# Side-chain substitutions in a minibinder against UDP-N-acetylglucosamine kinase

The target was UDP-N-acetylglucosamine kinase from Actinomycetes, an enzyme that phosphorylates a nucleotide sugar. The site combined loops and helices, with exposed nonpolar side chains lying among acidic and basic ones.

Target sequence: MTPLPPLLLTGGPAVGKTVTATLLAETTPRTACLDVDDVRQLIKNGDAAPWEGAEGQAQQLLGVTNAAALTSNFLGAGFNVILADVLDAQSLAEYRRLIPDVLIVRLTVSLVEARRRARTRKVYLTDVEFETLHANQSAPLDVDHQLDVTHLDQVQQSEHVRGLWTRH

The starting design, a 69-residue minibinder, faced this site with two helices.

Starting sequence: MSKEEIEKIEKLLEIQMKIFDRLKKRLEKEKKSGNKDEYKFLKDAVYELFAGILEAAEIKKEAEKKAES

In silico complex, binder last:
């Protein structure tokens, strides 16, 4: 009947956006999964971080442009598309401009649960660093849905997102 | 926005900038180490922190503009 809209999962570290996107793609027929950071990493020489001036900002948006082009190609070939990316207000607006039907879902998690999920990581963060990074993830964004995954395991999280995606 | 609220944003920005400066250095270290999972975890966090810094700075700038009127 109505095809599924492109789904964009966002959220901070430890929410499991990439794992959720992958699990959804693996369990939904004819579905491609796009980690937009992988698209940005195609630049092997001359990459610029977002804090490196206009070039860095342009490259962040170029990732959105390229992800949108790939999304269009997959949809044209009859595939559903799930994207995972980190968003700010500018990139969110650009996704809506380039993929007008995109359904944007933000995953959130409590600080305590975020720490529990991050314990297997080898990146050493001080308590203050971790808390500050986590608190920054509560900034308002004009997303379509927000899902608190604090009490959900990976399968439950995936199924809740599927529910939002399919009832659209 | 009140003077007190502007001072709170200033304190937030100071903390965020200190953490951001330290984490940029660690991000470069993780990039060179070849530990892709740890690099990606830290990269997402640092990129999102930078976006938050830009937004907080804009909020402060707008609040200071109103206070000058």
């Amino acid at each position: 009947m109505t095809p599924l809209p492109p789904l964009l999962l966002t959220g901070g570290p430890a929410v499991g956006k990439t794992v959720t996107a992958t699990l959804l793609a693996e369990t939904t027929p004819r579905t491609a999964c796009l980690d937009v950071d992988d698209v940005r990493q195609l630049i092997k020489n001359g990459d610029a971080a977002p804090w490196e001036g206009a070039e860095g900002q342009a490259q962040q948006l170029l990732g959105v442009t390229n992800a949108a082009a790939l999304t269009s190609n997959f949809l044209g070939a009859g595939f559903n598309v799930i994207l995972a990316d980190v968003l700010d207000a500018q990139s969110l607006a650009e996704y809506r401009r380039l993929i007008p039907d995109v359904l944007i879902v933000r995953l959130t998690v409590s600080l305590v649960e975020a720490r529990r999920r991050a314990r297997t990581r080898k990146v050493y963060l001080t308590d203050v660093e971790f808390e500050t990074l986590h608190a920054n993830q509560s900034a308002p964004l004009d997303v379509d849905h927000q899902l608190d995954v604090t009490h959900l395991d990976q399968v439950q999280q995936s199924e809740h997102v599927r529910g939002l995606w399919t009832r659209h | 926005m009140s003077k007190e609220e502007i001072e709170k944003i200033e304190k937030l920005l100071e903390i965020q900038m200190k953490i951001f400066d330290r984490l940029k250095k660690r991000l470069e270290k993780e990039k060179k180490s070849g530990n892709k999972d740890e690099y990606k975890f830290l990269k997402d966090a640092v990129y999102e922190l930078f976006a938050g810094i830009l937004e907080a700075a804009e909020i402060k700038k707008e609040a200071e503009k109103k206070a000058e009127s």

All structures and outcomes were computed, and none was confirmed by experiment. Each variant was built on, and compared with, the incumbent, meaning the best design up to that point. Target residues are identified as such, and all others belong to the binder.

## 1. N35D/F41W

The predicted binding outlook for N35D/F41W was positive. On helix 2, F41 had rested against target P13 and R121, and the larger indole also reached target A118, L125 and F130. In the binder's loop, D35 only grazed target K122. Fuller packing was a plausible cause, although the mutations were not separated. This variant became the incumbent.

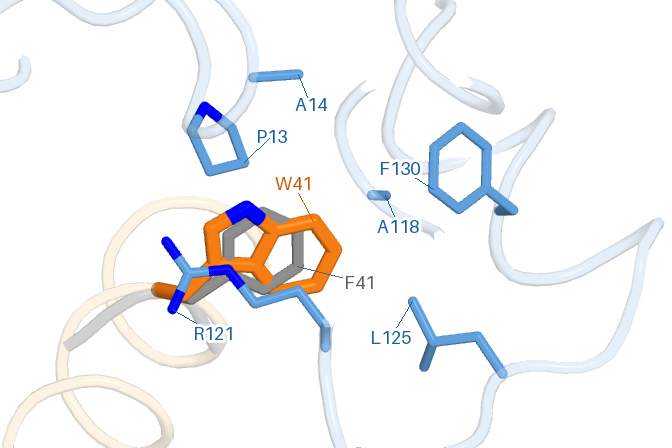
F41W beside target P13, A118, R121, L125 and F130, with the old side chain gray, the new one orange and target residues blue. These views use one predicted model apiece and draw its polar contacts as dashes; some don't hold up in repeat predictions, and the text doesn't count them.

## 2. A51I

The computed outcome for A51I, relative to the incumbent, was a wash. Like alanine, isoleucine on helix 2 lay against target D88. The added bulk found no new partner, and A51 was retained.

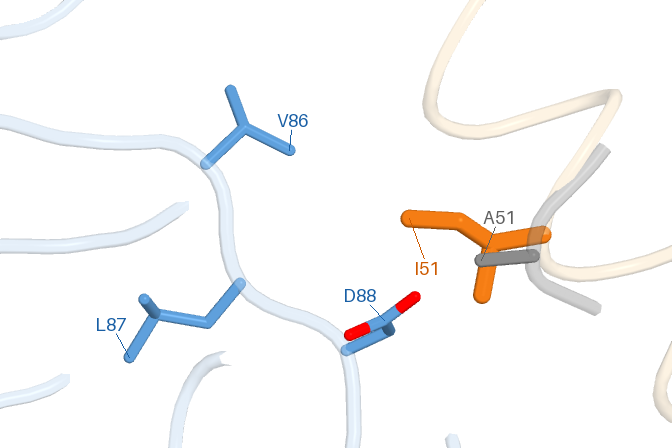
A51I with target V86, L87 and D88.

## 3. D44A/L49M

Following D44A/L49M, the binder was predicted to bind about as strongly as before. Alanine gave up the salt bridge to target K17, while methionine extended the helix 2 packing from target L133 to T132. Either the bridge mattered little or the changes offset each other. The incumbent stood.

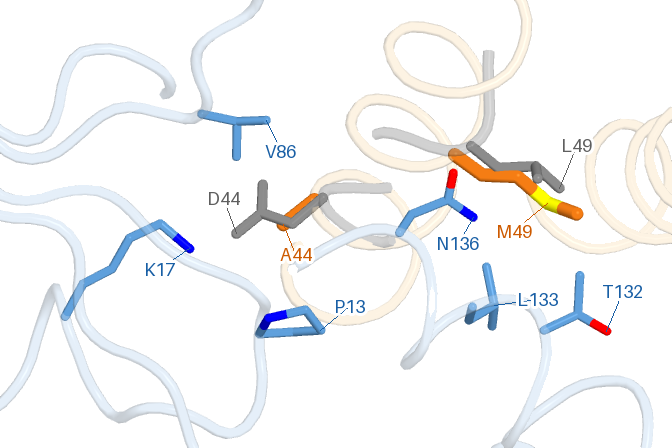
D44A/L49M with target K17, V86, T132 and L133.

## 4. F20H/K24E

For F20H/K24E, modelled binding showed a loss relative to the incumbent. Both helix 1 positions still touched target W51, and E24 added a hydrogen bond to it. The more polar histidine may have suited the indole less well than phenylalanine, but the charge reversal could also have contributed. Neither was kept.

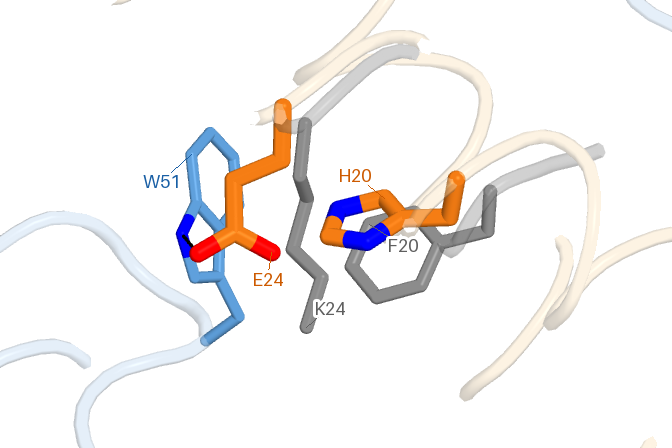
F20H/K24E with target W51.

## 5. E38Q/L54T

The mutations E38Q/L54T had no net effect on predicted binding. On helix 2, glutamine kept a hydrogen bond to the backbone of target K122 but lost the salt bridge to target R121 and the contacts with target V123. T54 lost a marginal contact with target Q57. The acid at 38 appeared dispensable, though the incumbent was retained.

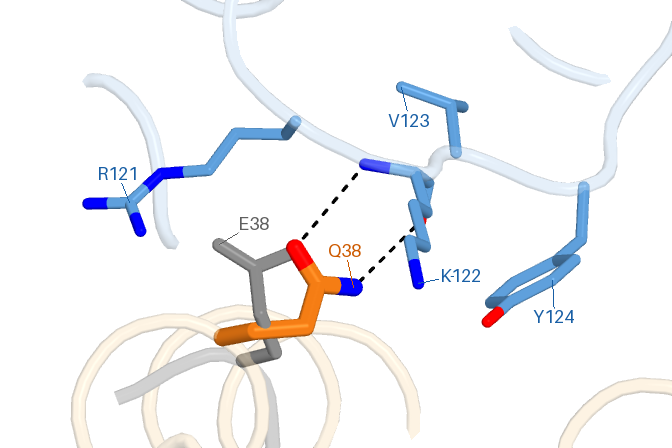
E38Q with target R121, K122 and V123.

## 6. D44S/E48S

The computed outlook for D44S/E48S was neutral. S44 replaced the salt bridge to target K17 with a hydrogen bond, S48 hydrogen-bonded to target N136, and both lost their packing on target V86. Small polar groups seemed adequate on this stretch of helix 2, but were not adopted.

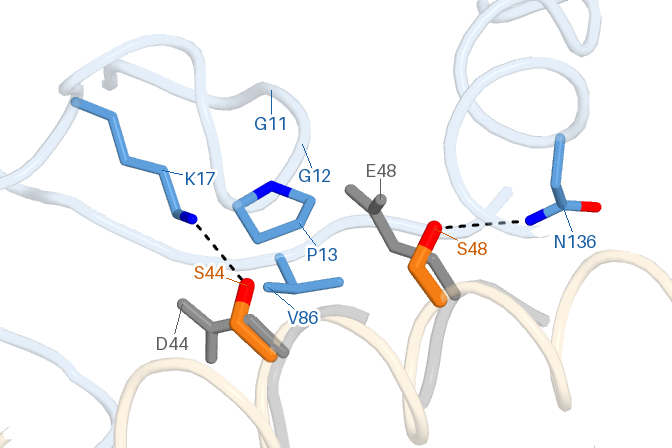
D44S/E48S with target K17, V86 and N136.

## 7. F20V/Y47L

Against the incumbent, the predicted outcome for F20V/Y47L was a large loss. Valine no longer reached target W51. L47, on helix 2, still met target P50 and W51 but exchanged target Q60 for V86. Removing both aromatic rings probably left the target's tryptophan poorly covered, and the variant was discarded.

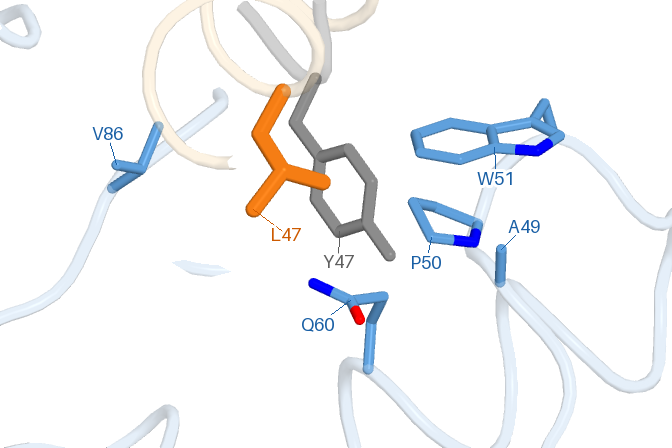
Y47L with target P50, W51, Q60 and V86.

## 8. K43Y/E55K

After K43Y/E55K, expected binding was about as strong as before. On helix 2, Y43 traded a salt bridge with target D37 for packing on target W51 and a hydrogen bond to target Q60. Position 55, already peripheral, lost its faint contacts. The exchange was apparently even, and the incumbent remained.

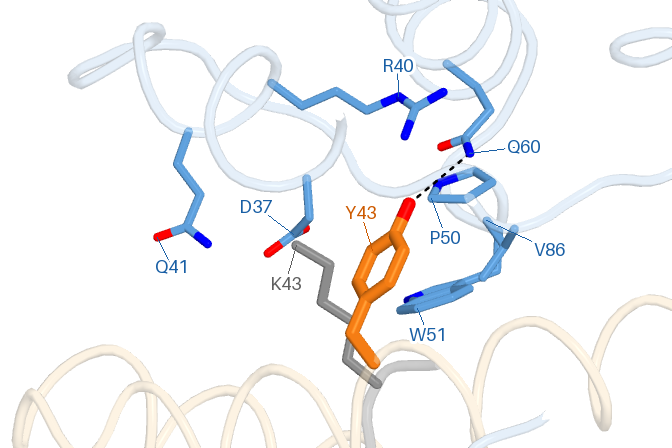
K43Y with target D37, W51 and Q60.

## 9. E38L

In the model, E38L bound at parity with the incumbent. Leucine packed on target V123 but could form neither the salt bridge to target R121 nor the hydrogen bonds to the neighbouring backbone. Such polar bonds may barely repay the cost of shedding water. E38 stayed in place.

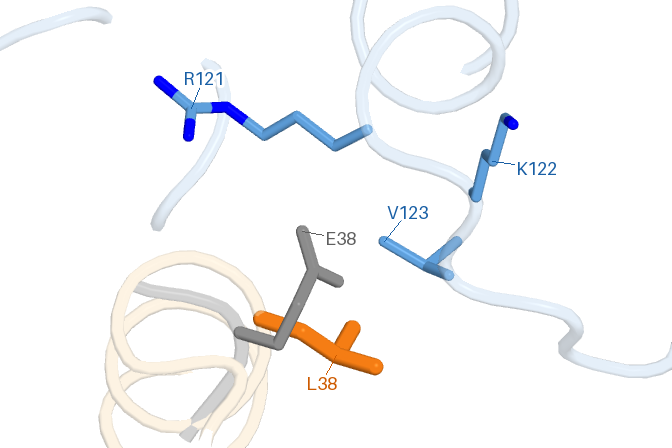
E38L with target R121, K122 and V123.

## 10. W41Y

Introducing W41Y left predicted binding essentially unchanged. Tyrosine kept target P13 and R121 but fell short of target A118, L125 and F130. This weakened the idea that the indole's reach alone explained the gain in variant 1. W41 was retained.

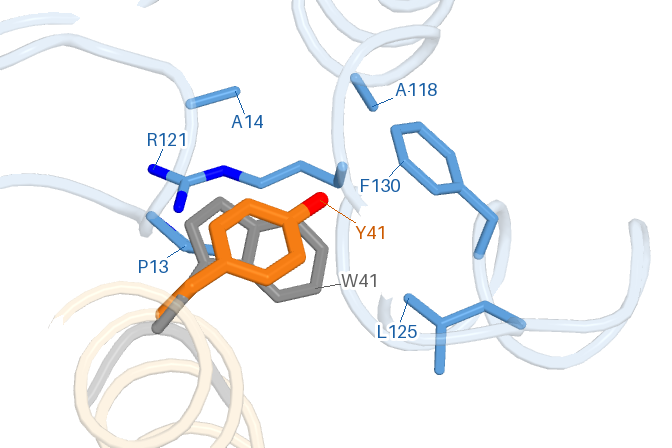
W41Y with target P13, A118, R121, L125 and F130.

## 11. Q16E/F20Y

The modelled outlook for Q16E/F20Y was strongly negative. On helix 1, residue 16 still only brushed target T132 and N136, and Y20 still packed on target W51. These contacts did not explain the loss, although a poorly solvated hydroxyl or carboxylate might. Both mutations were dropped.

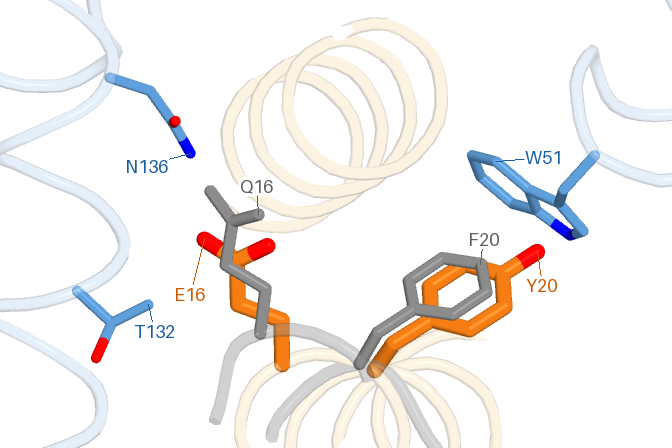
Q16E/F20Y with target W51, T132 and N136.

## 12. Y47K

For Y47K, the computed comparison with the incumbent was a draw. Lysine left target W51 and Q60, packed on target P50 and V86, and formed a salt bridge with target D37 near the like-charged target R40. Y47 was kept, but its ring seemed replaceable, which shifted suspicion in variant 7 toward F20V.

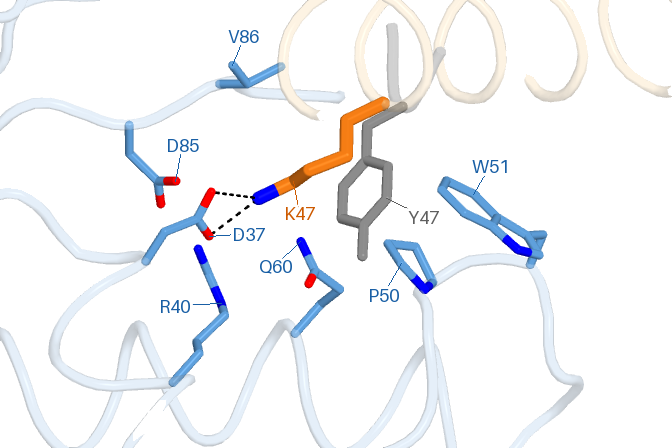
Y47K with target D37, R40, P50, W51 and V86.

## 13. L23H

Following L23H, the binder was predicted to bind more weakly. The helix 1 leucine had packed on target L133, whereas histidine lay against target L125. A polar ring probably suited this leucine-lined surface less well than an aliphatic chain, and L23 was retained.

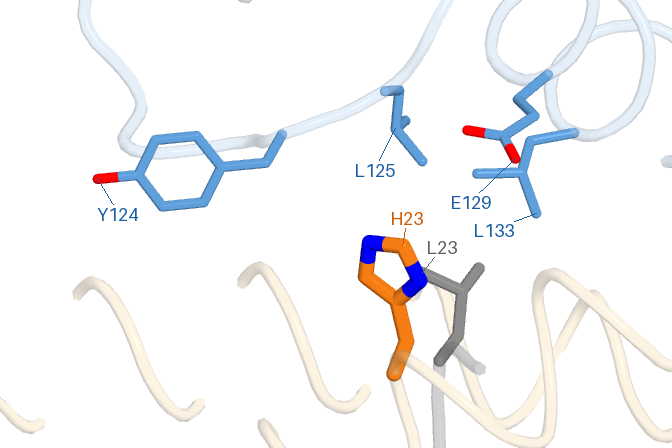
L23H with target L125, E129 and L133.

## 14. R22K

Modelled binding for R22K showed a gain over the incumbent. Lysine preserved the salt bridge to target E129. Along helix 1, I15 gained packing on target E129 and T132, and Q16 a hydrogen bond to target N136, although R26 and L27 lost contacts. The slimmer cation may have let the helix settle more favorably. This variant became the incumbent.

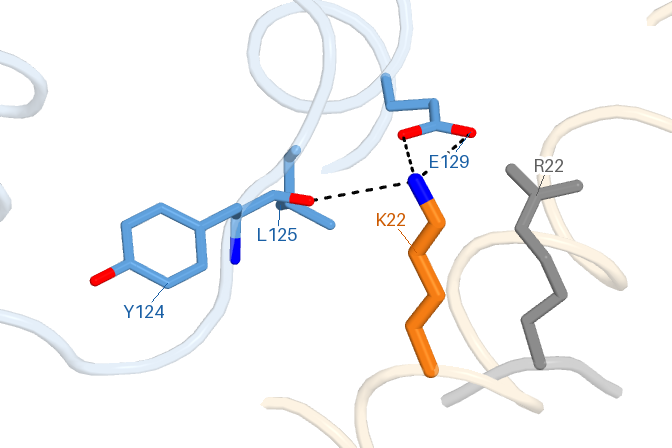
R22K with target Y124, L125 and E129.

## 15. K22S/L49I

The substitution K22S/L49I severely impaired predicted binding. Serine lost the salt bridge to target E129, and I15 lost its packing on target E129 and T132. I49 contacted target T132 and L133, as methionine had. The missing cation was a likely cause, but β-branching at 49 could have added to the cost. The variant was rejected.

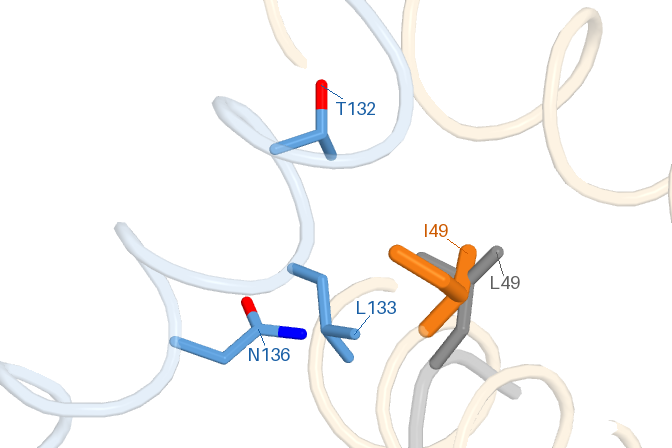
L49I with target T132, L133 and N136.

## 16. K18S/K22H

The predicted outlook for K18S/K22H was negative. Position 18, on helix 1, stayed at the fringe of target E129. Histidine, largely uncharged at neutral pH, formed no salt bridge there, and I19 lost its packing on target L125 and L133. This again suggested a need for positive charge at 22, and the incumbent stood.

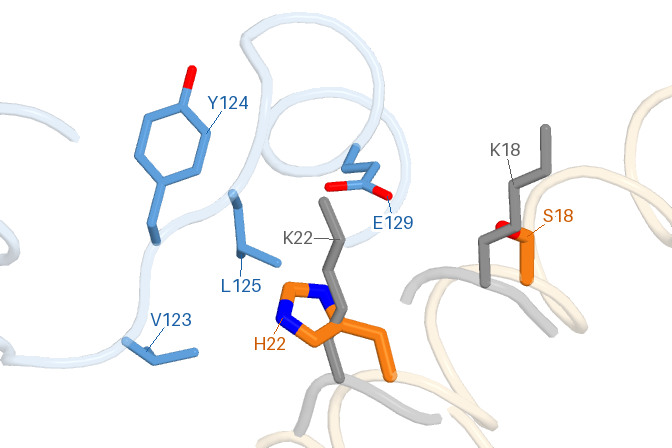
K18S/K22H with target V123, Y124, L125 and E129.

## 17. K18I/D44E

Relative to the incumbent, the computed outcome for K18I/D44E was a gain. I18 remained marginal to target E129, and E44 kept both the salt bridge to target K17 and the packing on target P13 and V86. The contacts offered no clear explanation, though glutamate's longer reach or greater helix propensity may have helped. Both mutations were carried forward.

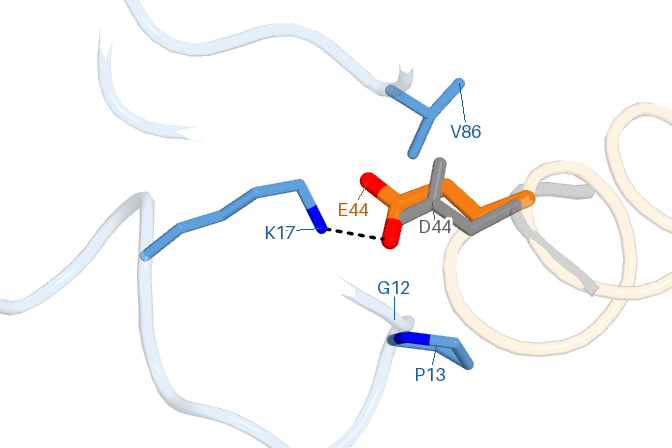
D44E with target P13, K17 and V86.

## 18. K22A/W41Y

With K22A/W41Y, the binder was expected to bind more weakly. Alanine lost the salt bridge to target E129, the packing on target L125 and a hydrogen bond to the backbone of target Y124. Y41 lost touch with target V123. Because W41Y alone had been neutral in an earlier incumbent, K22A was the likelier cause. Neither was adopted.

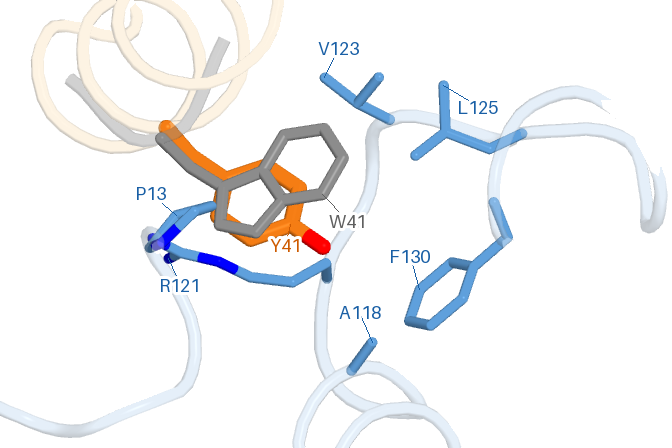
W41Y with target P13, R121 and V123.

## 19. R26K

Predicted binding for R26K was level with the incumbent. On helix 1, lysine still packed on target K122 and V123. It lost a hydrogen bond to the backbone of target K122 but also a close like-charge approach to that residue, and these effects may have cancelled. R26 was kept.

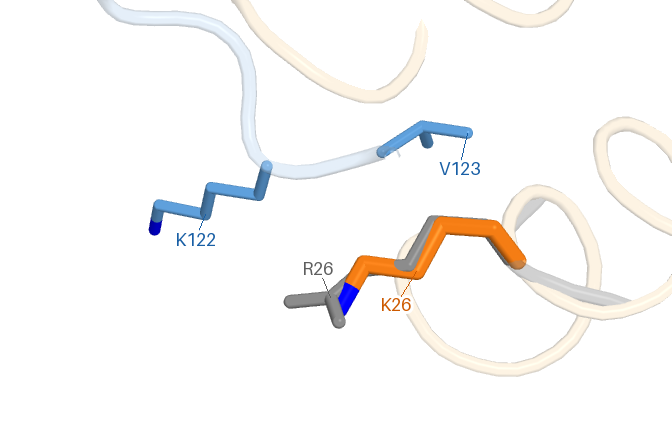
R26K with target K122 and V123.

## The final design and the preferences of the site

The best design was variant 17, which carried K18I/R22K/N35D/F41W/D44E. It was predicted to bind far better than the starting design, with a confidently modelled interface.

Final sequence: MSKEEIEKIEKLLEIQMIIFDKLKKRLEKEKKSGDKDEYKWLKEAVYELFAGILEAAEIKKEAEKKAES

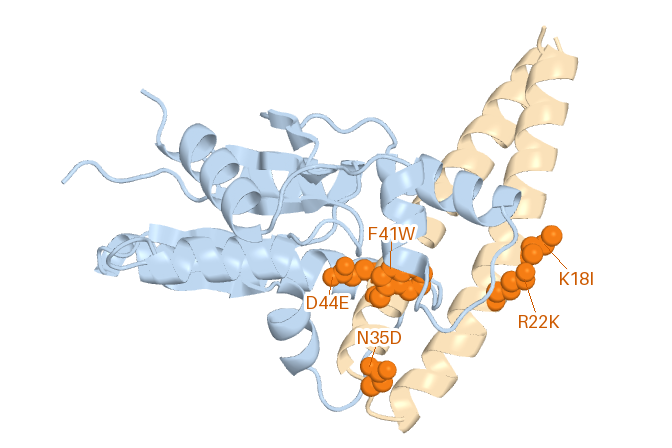
The final complex, with the target pale blue, the binder pale orange and side chains that differ from the start shown as orange spheres.

On helix 1, the predictions favored a cation at 22 facing target E129, with lysine preferred to arginine. Around it, I15, I19 and L23 formed a nonpolar face against target V123, L125, T132 and L133, which L49 extended from helix 2. They also favored F20 against target W51, in a cluster with V46, Y47 and F50. Every variant that removed F20 or K22 fared worse, although each carried a second mutation.

On helix 2, the predictions favored an aromatic ring at 41 over target P13 and R121, with tryptophan and tyrosine performing alike. Glutamate at 44, facing target K17, and aspartate at 35, near target K122, each arrived in an improved pair, but neither was tested alone. Positions 26, 38, 43, 47, 48 and 51 accepted substitutions without clear benefit, so new contacts there did not imply stronger predicted binding.

The predictions argued against histidine at 23, small or uncharged residues at 22, and smaller or more polar replacements for F20. Overall, they favored nonpolar cover for target W51 and L133, with a lysine paired to target E129.